# Mutational analysis of an antibody Fv against a DUF59 protein

The target is a DUF59 domain-containing protein from Micrococcales.

Target sequence: MTPPRTTAEPAGDERMRQLQAARDALSYVFDPELEVDLVNLGLVYGIEHDADGTIVLTLTLTTPECPLTHRIEQDIDFHLKHVVPAYRISWVWIPRWHEGLITEEGRDMLLTAGYRVSVRKFGL

Starting Fv, with VH and VL each numbered sequentially: VH: QVQLQQSGSEMARPGASVKLPCKASGDTSTNYAVHWVKQRHGHGPEWIGNIYTSYDLINYAEKFKNKVTLTVDRSSRTVYMHLSRLTSEDSAVYYCTRRLFGVPKTYWGQGTSLTVSS VL: DILMTQTPLSLPVSLGDQASISCRSSQNIEGILGYNALEWYLQRPGQSPKLLIYKASNRDSGVPDRFSGSGSGTDFTLKISRVEAEDLGIYYCFQRYRFKGTFGGGTKLEIK

Predicted structure:
């Protein structure tokens, strides 16, 4: 049970800063197959604090059988370990990732790289 | 424009080791892959392996897995290919190539000619 | 490792002919989003390989439109609509599916 907020304005600002810093850090972490960052591929399903104040990164991948989950975790740690006080990763495979989750910027990156992504077919 | 600097020639004796540099200039990108290619005179190219510099993700062709080690020095933007236990079969031109993430452009070095002789 | 088989090994032509080179992979190399992880290179004597086609069908910058790539999955083709003298040399396909690569054995395009 979360205690009531009384004088938590500084703590609330710090929590929001931590969430934004985590999201920004994830934009430097790339899917090594598609060569686009996790944020622009729509692989970040959520970033939020748990009851203990630990940041929970709810992440997926383009395929659930990706053998490189550990290496992606290492890159996340490199970018996050000095940015937020505590985090953990929650890998989820439902709902399944699909190309409609790719941001507009991510689609532009993929088109430039020579992929044939569907233009706004699912996410207009 | 990205340029890849390789040494022109290297000589070594059988049984020794050698360290071949591939230095990038012309940009400040930190997200890229460097691939290495071996080509012996009169033969087709062979893919050796790659290194993804952001992840320290390193992959080798099975043939080279116990011959080659790839490393990166990010401060100098140099990737090194270490070849061990050299034999005459290692005499070849070794190319490095570089591909930045999200860009459909591949840059080739001019190659290092390695000669292994007793 | 994924094997890449090229045919023919040698392709004699006259200038102006159409040429067609085949490359077959030992497994499907179609990645996520349906891309095919296949490249075509031309190597002339004394030079490094030069990229012609990436992702099976995209021409690299500066490559003439007489070069076209096609295919998906395991079977890929490079076509040259009208062979010119500068097109002579050895053509290699290269797969880069996921994180590893393999070159094909090569096809020598030469004058009859």
């Amino acid at each position: 049970m979360t205690p009531p907020r009384t004088t938590a304005e500084p703590a609330g600002d710090e929590r929001m800063r931590q969430l934004q810093a985590a999201r920004d850090a994830l934009s430097y972490v790339f899917d090594p197959e598609l060569e686009v960052d996790l944020v622009n591929l729509g692989l970040v399903y959520g970033i939020e604090h748990d009851a203990d104040g630990t940041i929970v990164l709810t992440l997926t991948l383009t395929t659930p059988e990706c053998p490189l989950t550990h290496r992606i975790e290492q890159d996340i740690d490199f970018h996050l370990k000095h940015v937020v006080p505590a985090y953990r990763i929650s890998w989820v495979w439902i709902p399944r990732w699909h190309e409609g989750l790719i941001t507009e910027e991510g689609r532009d990156m993929l088109l430039t790289a020579g992929y044939r992504v569907s233009v706004r077919k699912f996410g207009l | 424009q990205v340029q890849l600097q390789q040494s022109g020639s290297e000589m070594a004796r059988p049984g020794a080791s050698v360290k071949l540099p591939c230095k990038a200039s012309g940009d400040t990108s930190t997200n890229y892959a460097v691939h290495w290619v071996k080509q012996r005179h009169g033969h087709g190219p062979e893919w050796i392996g790659n290194i993804y510099t952001s992840y320290d993700l390193i992959n080798y062709a099975e043939k080279f897995k116990n011959k080659v080690t790839l490393t990166v020095d990010r401060s100098s933007r140099t990737v090194y290919m270490h070849l061990s236990r050299l034999t005459s079969e290692d005499s070849a031109v070794y190319y490095c190539t570089r591909r930045l993430f999200g860009v459909p452009k591949t840059y080739w070095g001019q190659g290092t000619s390695l000669t292994v002789s007793s | 490792d994924i094997l890449m088989t090229q045919t023919p090994l040698s392709l004699p032509v006259s200038l102006g002919d159409q040429a067609s080179i085949s490359c077959r992979s030992s497994q499907n190399i179609e990645g996520i989003l349906g891309y095919n992880a296949l490249e075509w290179y031309l190597q002339r004597p004394g030079q490094s390989p030069k990229l012609l086609i990436y992702k099976a069908s995209n021409r690299d910058s500066g490559v003439p439109d007489r070069f076209s790539g096609s295919g998906s999955g395991t079977d890929f083709t490079l076509k040259i609509s009208r062979v010119e003298a500068e097109d002579l040399g050895i053509y290699y396909c290269f797969q880069r599916y996921r994180f590893k690569g393999t070159f094909g054995g090569g096809t020598k395009l030469e004058i009859k």

All structures and effects on binding described here come from computation, not from experiment.

## Round 1: VH L57W and R99H

Together, VH L57W and R99H are expected to enhance affinity over the starting design. In CDR-H2, Leu57 lies against target Pro32, Leu68 and Arg71, and the tryptophan that replaces it rests on Leu68 and Arg71. In CDR-H3, Arg99 has no lasting contact with the target, whereas His99 packs against target Glu35 and forms a hydrogen bond with it.

A broad indole plausibly suits the leucine and arginine side chains, and the compact histidine may fit beside Glu35 better than a long, flexible arginine. Their separate contributions are unknown, and both mutations enter the baseline.

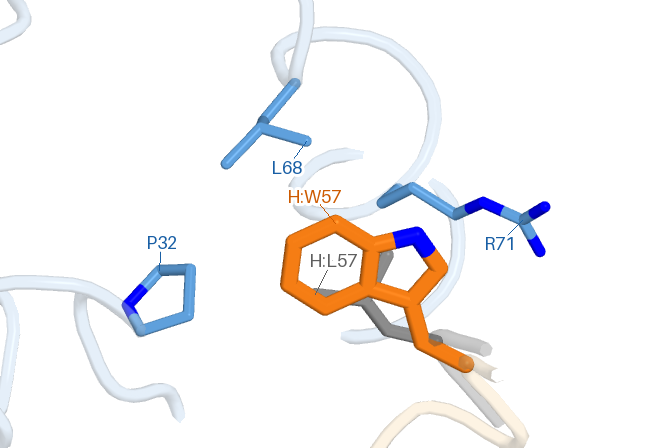
VH L57W is shown with target Pro32, Leu68 and Arg71, with the old side chain in gray, the new one in orange and target residues in blue. The close-ups each come from a single predicted structure, whose polar contacts are dashed; only those that persist from model to model count as bonds in the text.

## Round 2: VH W57R

VH W57R is expected to reduce affinity sharply. Trp57 covers target Leu68 and Arg71 in the baseline, but the arginine variant cannot be placed reliably on the target, so its contacts are unknown. Leucine and tryptophan both offer a nonpolar surface here, and a positive charge probably suits Leu68 poorly while repelling Arg71. The baseline keeps Trp57.

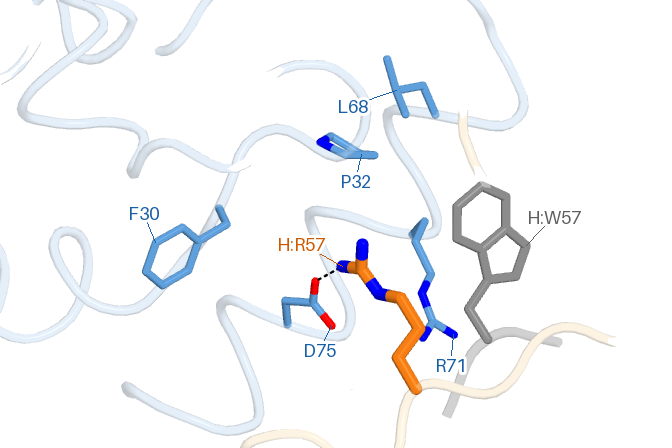
VH W57R is shown with target Phe30, Pro32, Leu68, Arg71 and Asp75.

## Round 3: VL K55Y

The mutation VL K55Y is expected to reduce affinity greatly. Lys55, in CDR-L2, donates a hydrogen bond to the backbone of target Ala113 and lies along Gly114 and Tyr115. Tyrosine keeps the packing but bonds to Tyr115 instead.

Elsewhere, VL Arg98 loses its salt bridge with target Glu33, VH Asn31 leaves target Phe30, and VH Tyr55 gives up packing on target Pro32 while gaining a hydrogen bond to Asp75. Such scattered changes suggest that the rigid ring shifts how the whole Fv sits. Lys55 is retained.

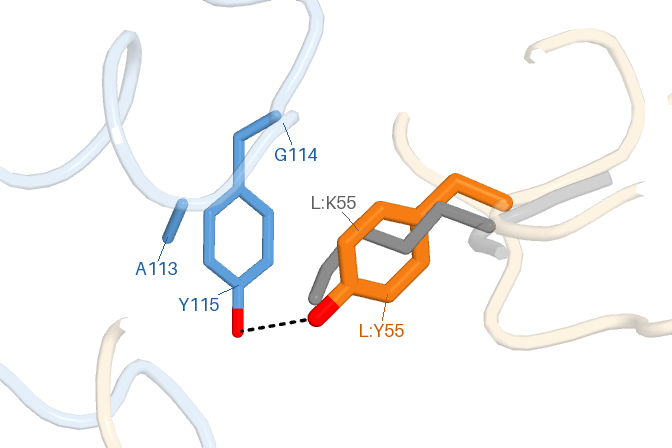
VL K55Y is shown with target Ala113, Gly114 and Tyr115.

## Round 4: VH N31G

With VH N31G, affinity is expected to stay about the same. Asn31, in CDR-H1, rests against target Phe30, and glycine has no persistent contact. The asparagine's packing therefore seems to contribute little, perhaps because VH Phe101 also covers that ring. The baseline is unchanged.

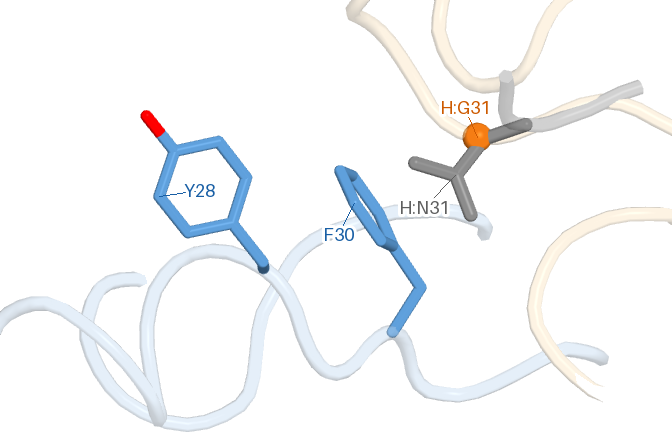
VH N31G is shown with target Tyr28 and Phe30.

## Round 5: VH Y52K

VH Y52K, in CDR-H2, is expected to reduce affinity. Tyr52 only grazes target Pro32, and lysine makes no stable contact. The nearby VH Tyr55, however, loses both its hydrogen bond to the backbone of target Phe30 and its packing on Pro32. The ring at position 52 may thus help to position its neighbors, which a flexible, charged side chain would do less well. The mutation is dropped.

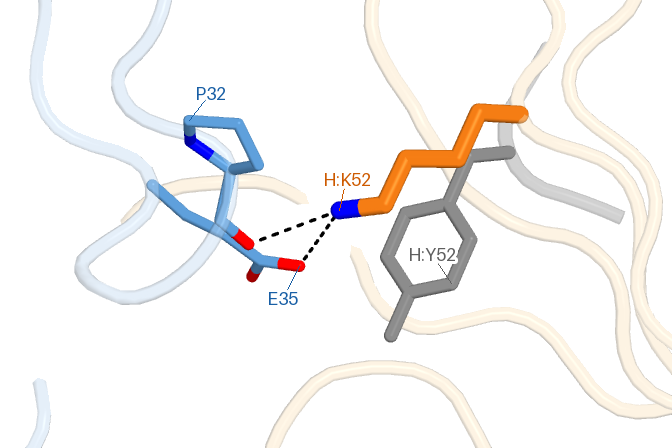
VH Y52K is shown with target Pro32 and Glu35.

## Round 6: VH L100V, VH F101D and VL N58Y

Combining VH L100V, VH F101D and VL N58Y is expected to reduce affinity severely, and no dependable model of the complex emerges. In the baseline, VH Leu100 and VL Asn58 only brush target Glu35 and Gly114, respectively, whereas VH Phe101 packs against target Phe30, Pro32 and Glu35.

F101D is the likeliest cause, since it removes an aromatic surface and puts a negative charge near a glutamate, although the round does not isolate it. None of the mutations is kept.

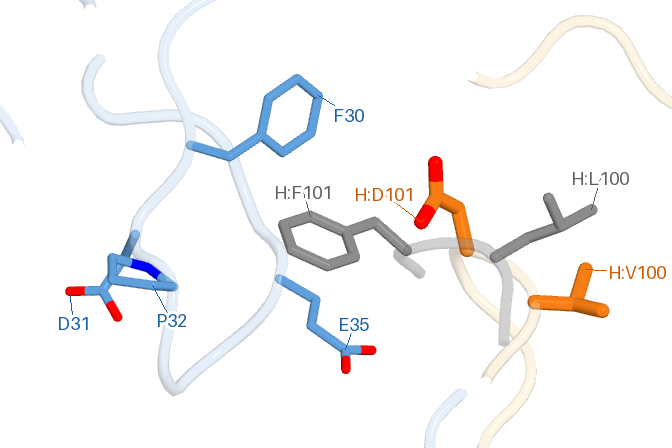
VH F101D and L100V are shown with target Phe30, Asp31, Pro32 and Glu35.

## Round 7: VH N31H, VH Y55Q and VL I32T

Combining VH N31H, VH Y55Q and VL I32T is expected to enhance affinity. VH His31 preserves the packing on target Phe30. VH Gln55 gives up the tyrosine's contacts with target Pro32 and the Phe30 backbone, and instead lies against Arg71 and Asp75, hydrogen bonding to the latter.

In CDR-L1, Ile32 packs against target Glu33, Leu34, Thr62 and Thr63. Thr32 touches Leu34, Thr62 and Trp97, and bonds to Glu33 through both its backbone and its side chain. In addition, VL Arg98 gains a salt bridge with target Glu65, while VL Phe99 leaves target Leu68. Neutral hydrogen bond donors appear to suit this acidic surface, though no single mutation can take the credit. All three join the baseline.

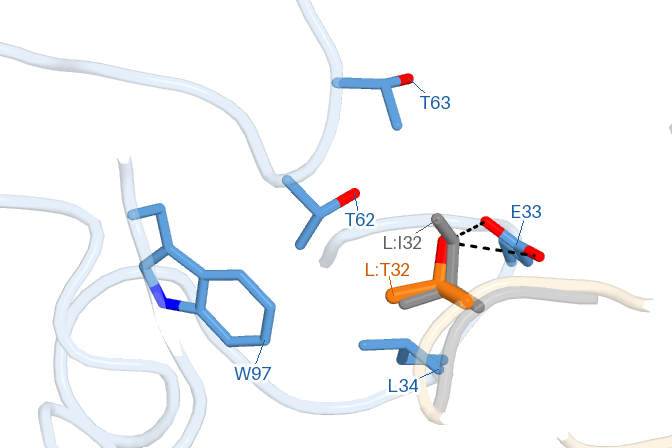
VL I32T is shown with target Glu33, Leu34, Thr62, Thr63 and Trp97.

## Round 8: VH S54N, VL T32Y and VL Y35F

As a set, VH S54N, VL T32Y and VL Y35F are expected to reduce affinity substantially. VH position 54 stays peripheral, with serine grazing target Asp75 and asparagine grazing Asp75 and His79. VL Tyr32 still meets target Thr62 and Trp97 but loses Leu34 and the hydrogen bonds to Glu33. VL Phe35 keeps its packing on target Glu33 and Tyr115 but lacks the hydroxyl that bonds to Glu33.

VL Phe99 regains target Leu68, while VL Arg98 parts from target Glu65 and VH Pro104 from target Ala113. The combined loss of bonds to Glu33, or the bulk of Tyr32, may account for the result. The baseline stands.

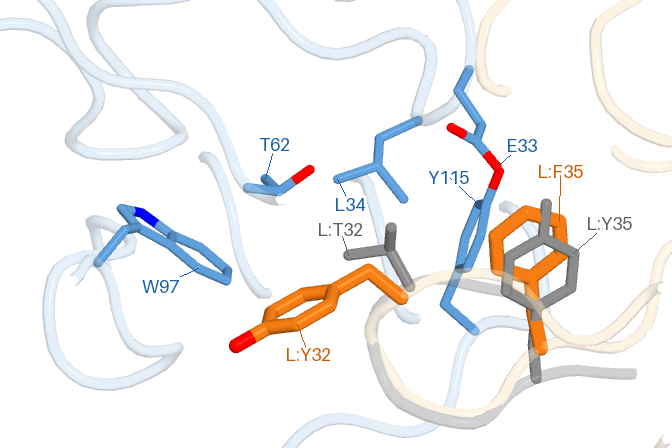
VL T32Y and Y35F are shown with target Glu33, Leu34, Thr62, Trp97 and Tyr115.

## Round 9: VH G102P and VL F99Y

The pair VH G102P and VL F99Y is expected to reduce affinity. The backbone of VH Gly102 forms a hydrogen bond with target Glu35. Proline, which has no amide hydrogen to donate, instead touches target Phe30 and Met109. In CDR-L3, Phe99 contacts target Pro32 and Glu33, whereas Tyr99 contacts Leu68.

VL Arg98 trades its salt bridge with target Glu65 for packing on Glu33 and Pro67. VH Phe101 also loses target Pro32, and VL Leu33 loses target Trp97. The new packing apparently fails to repay these losses, and neither mutation is carried forward.

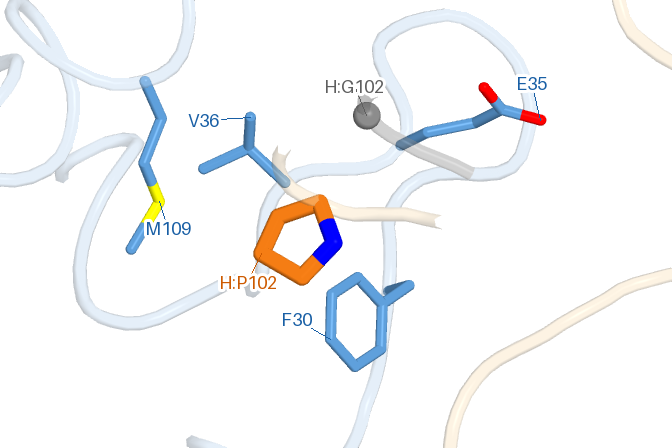
VH G102P is shown with target Phe30, Glu35, Val36 and Met109.

## Round 10: VH H99F, VL L33Y and VL Y35T

VH H99F, VL L33Y and VL Y35T are jointly expected to reduce affinity sharply. The variant has no trustworthy bound arrangement, so only the baseline contacts offer clues. VH His99 bonds to target Glu35, and VL Tyr35 bonds to target Glu33 and packs on Tyr115. VL Leu33 sits among target Leu34, Trp97, Glu99, Ile102 and Leu110.

Phenylalanine cannot replace the histidine's hydrogen bond, tyrosine may crowd the leucine's largely nonpolar site, and threonine has a shorter reach than tyrosine. Any of these could contribute, and the baseline is kept.

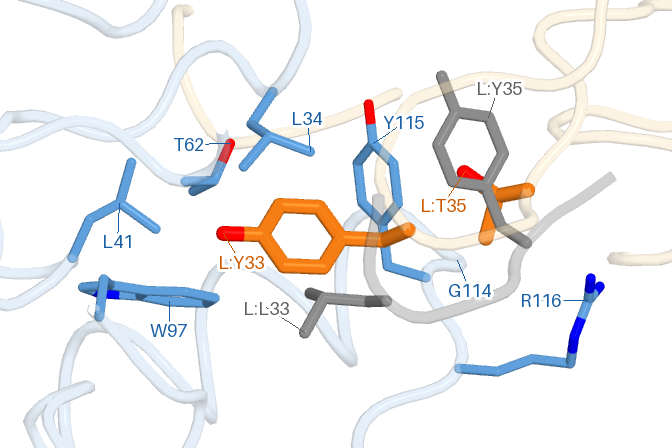
VL L33Y and Y35T are shown with target residues including Leu34, Thr62, Trp97 and Tyr115.

## Round 11: VH A33V

VH A33V, in CDR-H1, is expected to enhance affinity. Neither alanine nor valine touches the target consistently, so the contacts do not explain the gain. The larger, branched side chain might fill space within the antibody and steady the binding loops, but this is conjecture. Val33 becomes part of the baseline.

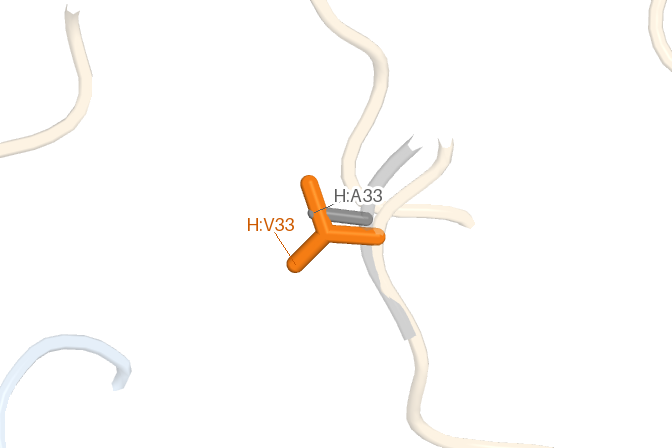
VH A33V is shown, with no target residue near enough to be drawn.

## Round 12: VH Y52V, VH G102R and VL L33W

Together, VH Y52V, VH G102R and VL L33W are expected to reduce affinity greatly. VH Val52 loses the tyrosine's packing on target Pro32, and VH Arg102 exchanges the backbone bond to target Glu35 for a salt bridge with Asp37. VL Trp33 keeps most of the leucine's partners, loses target Trp97, reaches Tyr115 and Val117, and bonds to Glu99.

Further away, VH His31 packs on target Tyr28 instead of bonding to its backbone, VH Pro104 meets target Thr112, and VL Tyr35 bonds to the backbone of target Arg116. VH Phe101 loses target Pro32, and VL Thr32 loses target Thr62. The added contacts seem to be worth less than the original fit around Pro32 and Glu35. The baseline does not change.

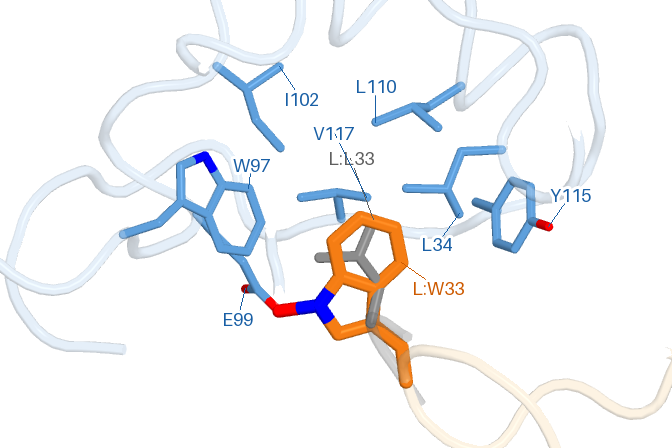
VL L33W is shown with target Leu34, Trp97, Glu99, Ile102, Leu110, Tyr115 and Val117.

## Round 13: VH F101K and G102R

The CDR-H3 mutations VH F101K and G102R are expected to reduce affinity by a wide margin. Lys101 still lies against target Phe30 and Glu35 and bonds to the Glu35 backbone, but it lacks the phenylalanine's contact with Pro32. Arg102 loses the glycine's hydrogen bond to Glu35 and merely brushes target Thr112, while VH His99 stops packing on Glu35.

Although this target loop is acidic, added positive charge does not appear to substitute for a close fit. Phe101 and Gly102 remain.

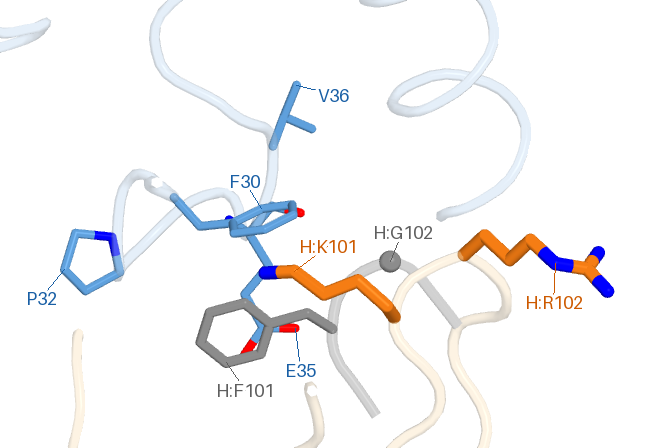
VH F101K and G102R are shown with target Phe30, Pro32, Glu35 and Val36.

## Round 14: VL N36S

VL N36S is expected to leave affinity essentially unchanged. Neither residue at this CDR-L1 position holds a contact with the target, which is consistent with a neutral exchange of small polar side chains. The baseline keeps Asn36.

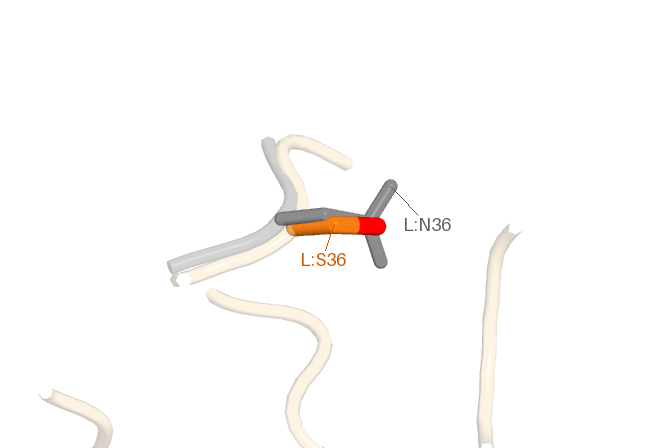
VL N36S is shown, with no target residue near enough to be drawn.

## Round 15: VH D56N, VH L100R and VL Y35I

With VH D56N, VH L100R and VL Y35I, expected affinity is about that of the baseline. VH position 56 has no stable target contact in either form, and VH Arg100, like leucine, only skims target Glu35. VL Ile35 retains packing on target Tyr115 but loses both the hydrogen bond and the packing with Glu33. VL Leu33 gains target Tyr115, while VH Phe101 loses target Pro32.

The bond from VL Tyr35 may therefore be dispensable while VL Thr32 still engages Glu33, unless the other mutations offset its loss. The set is not adopted.

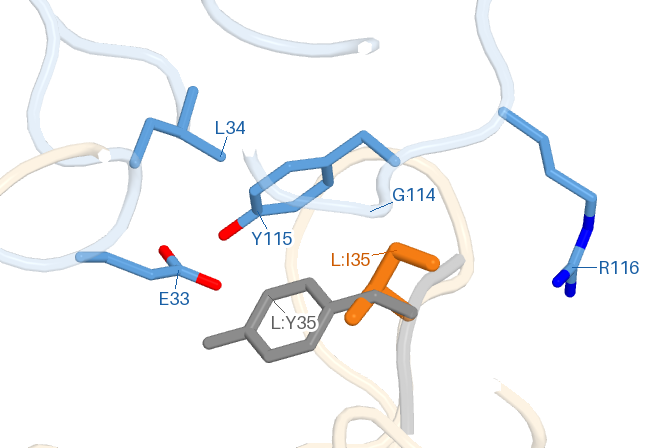
VL Y35I is shown with target Glu33, Leu34, Gly114, Tyr115 and Arg116.

## Round 16: VH K105P and VL Y35I

Pairing VH K105P with VL Y35I is expected to reduce affinity. VL Ile35 again keeps target Tyr115 and loses Glu33, and VL Leu33 again gains Tyr115. Neither lysine nor proline at VH position 105 engages the target steadily.

Because Y35I is tolerated in round 15, the proline may be distorting CDR-H3. The contacts do not show this, however, and Y35I is never tested alone. Both mutations are discarded.

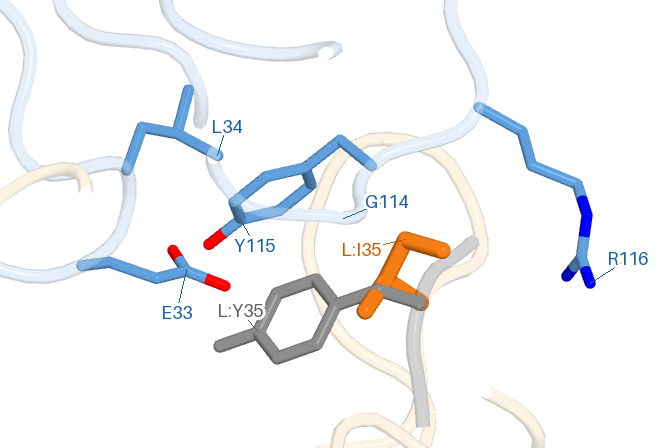
VL Y35I is shown beside target Glu33, Leu34, Gly114, Tyr115 and Arg116.

## Final design and target preferences

The best design is the baseline from round 11, which carries VH N31H, A33V, Y55Q, L57W and R99H, along with VL I32T. Together these mutations are expected to enhance affinity greatly over the starting Fv, and the interface is predicted with confidence.

Final sequence: VH: QVQLQQSGSEMARPGASVKLPCKASGDTSTHYVVHWVKQRHGHGPEWIGNIYTSQDWINYAEKFKNKVTLTVDRSSRTVYMHLSRLTSEDSAVYYCTRHLFGVPKTYWGQGTSLTVSS VL: DILMTQTPLSLPVSLGDQASISCRSSQNIEGTLGYNALEWYLQRPGQSPKLLIYKASNRDSGVPDRFSGSGSGTDFTLKISRVEAEDLGIYYCFQRYRFKGTFGGGTKLEIK

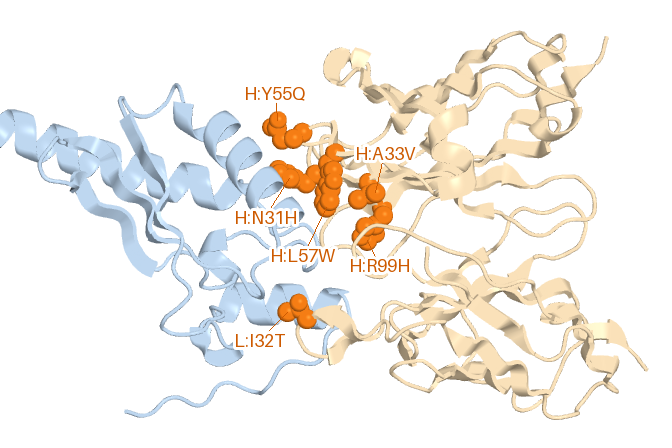
The final complex is shown with the target in pale blue, the Fv in pale orange and the side chains that differ from the start as orange spheres.

The predictions favor a binder that closely fits the target loop from Phe30 to Glu35. Rings at VH His31, Tyr52, Trp57 and Phe101 and at VL Phe99 cover target Phe30 or Pro32. Compact hydrogen bond donors meet the glutamates, with VH His99 and the Gly102 backbone at target Glu35 and VL Thr32 at target Glu33, supported by VL Tyr35.

Around this core, the favored design places VH Trp57 against target Arg71, the neutral polar VH Ser54 and Gln55 at target Asp75, and VL Arg98 at target Glu65. It keeps an aliphatic VL Leu33 near target Trp97 and Leu110, and a lysine at VL position 55 to reach the backbone of target Ala113. Valine is preferred to alanine at VH position 33 despite having no steady contact. Many of these preferences come from combined mutations or modelled contacts and remain tentative.

Single mutations argue against arginine at VH position 57, lysine at VH position 52 and tyrosine at VL position 55. Less directly, the predictions disfavor a charged residue in place of VH Phe101, replacement of VH Gly102, new prolines in CDR-H3, and bulky aromatics at VL positions 32 and 33, even where such changes create new contacts.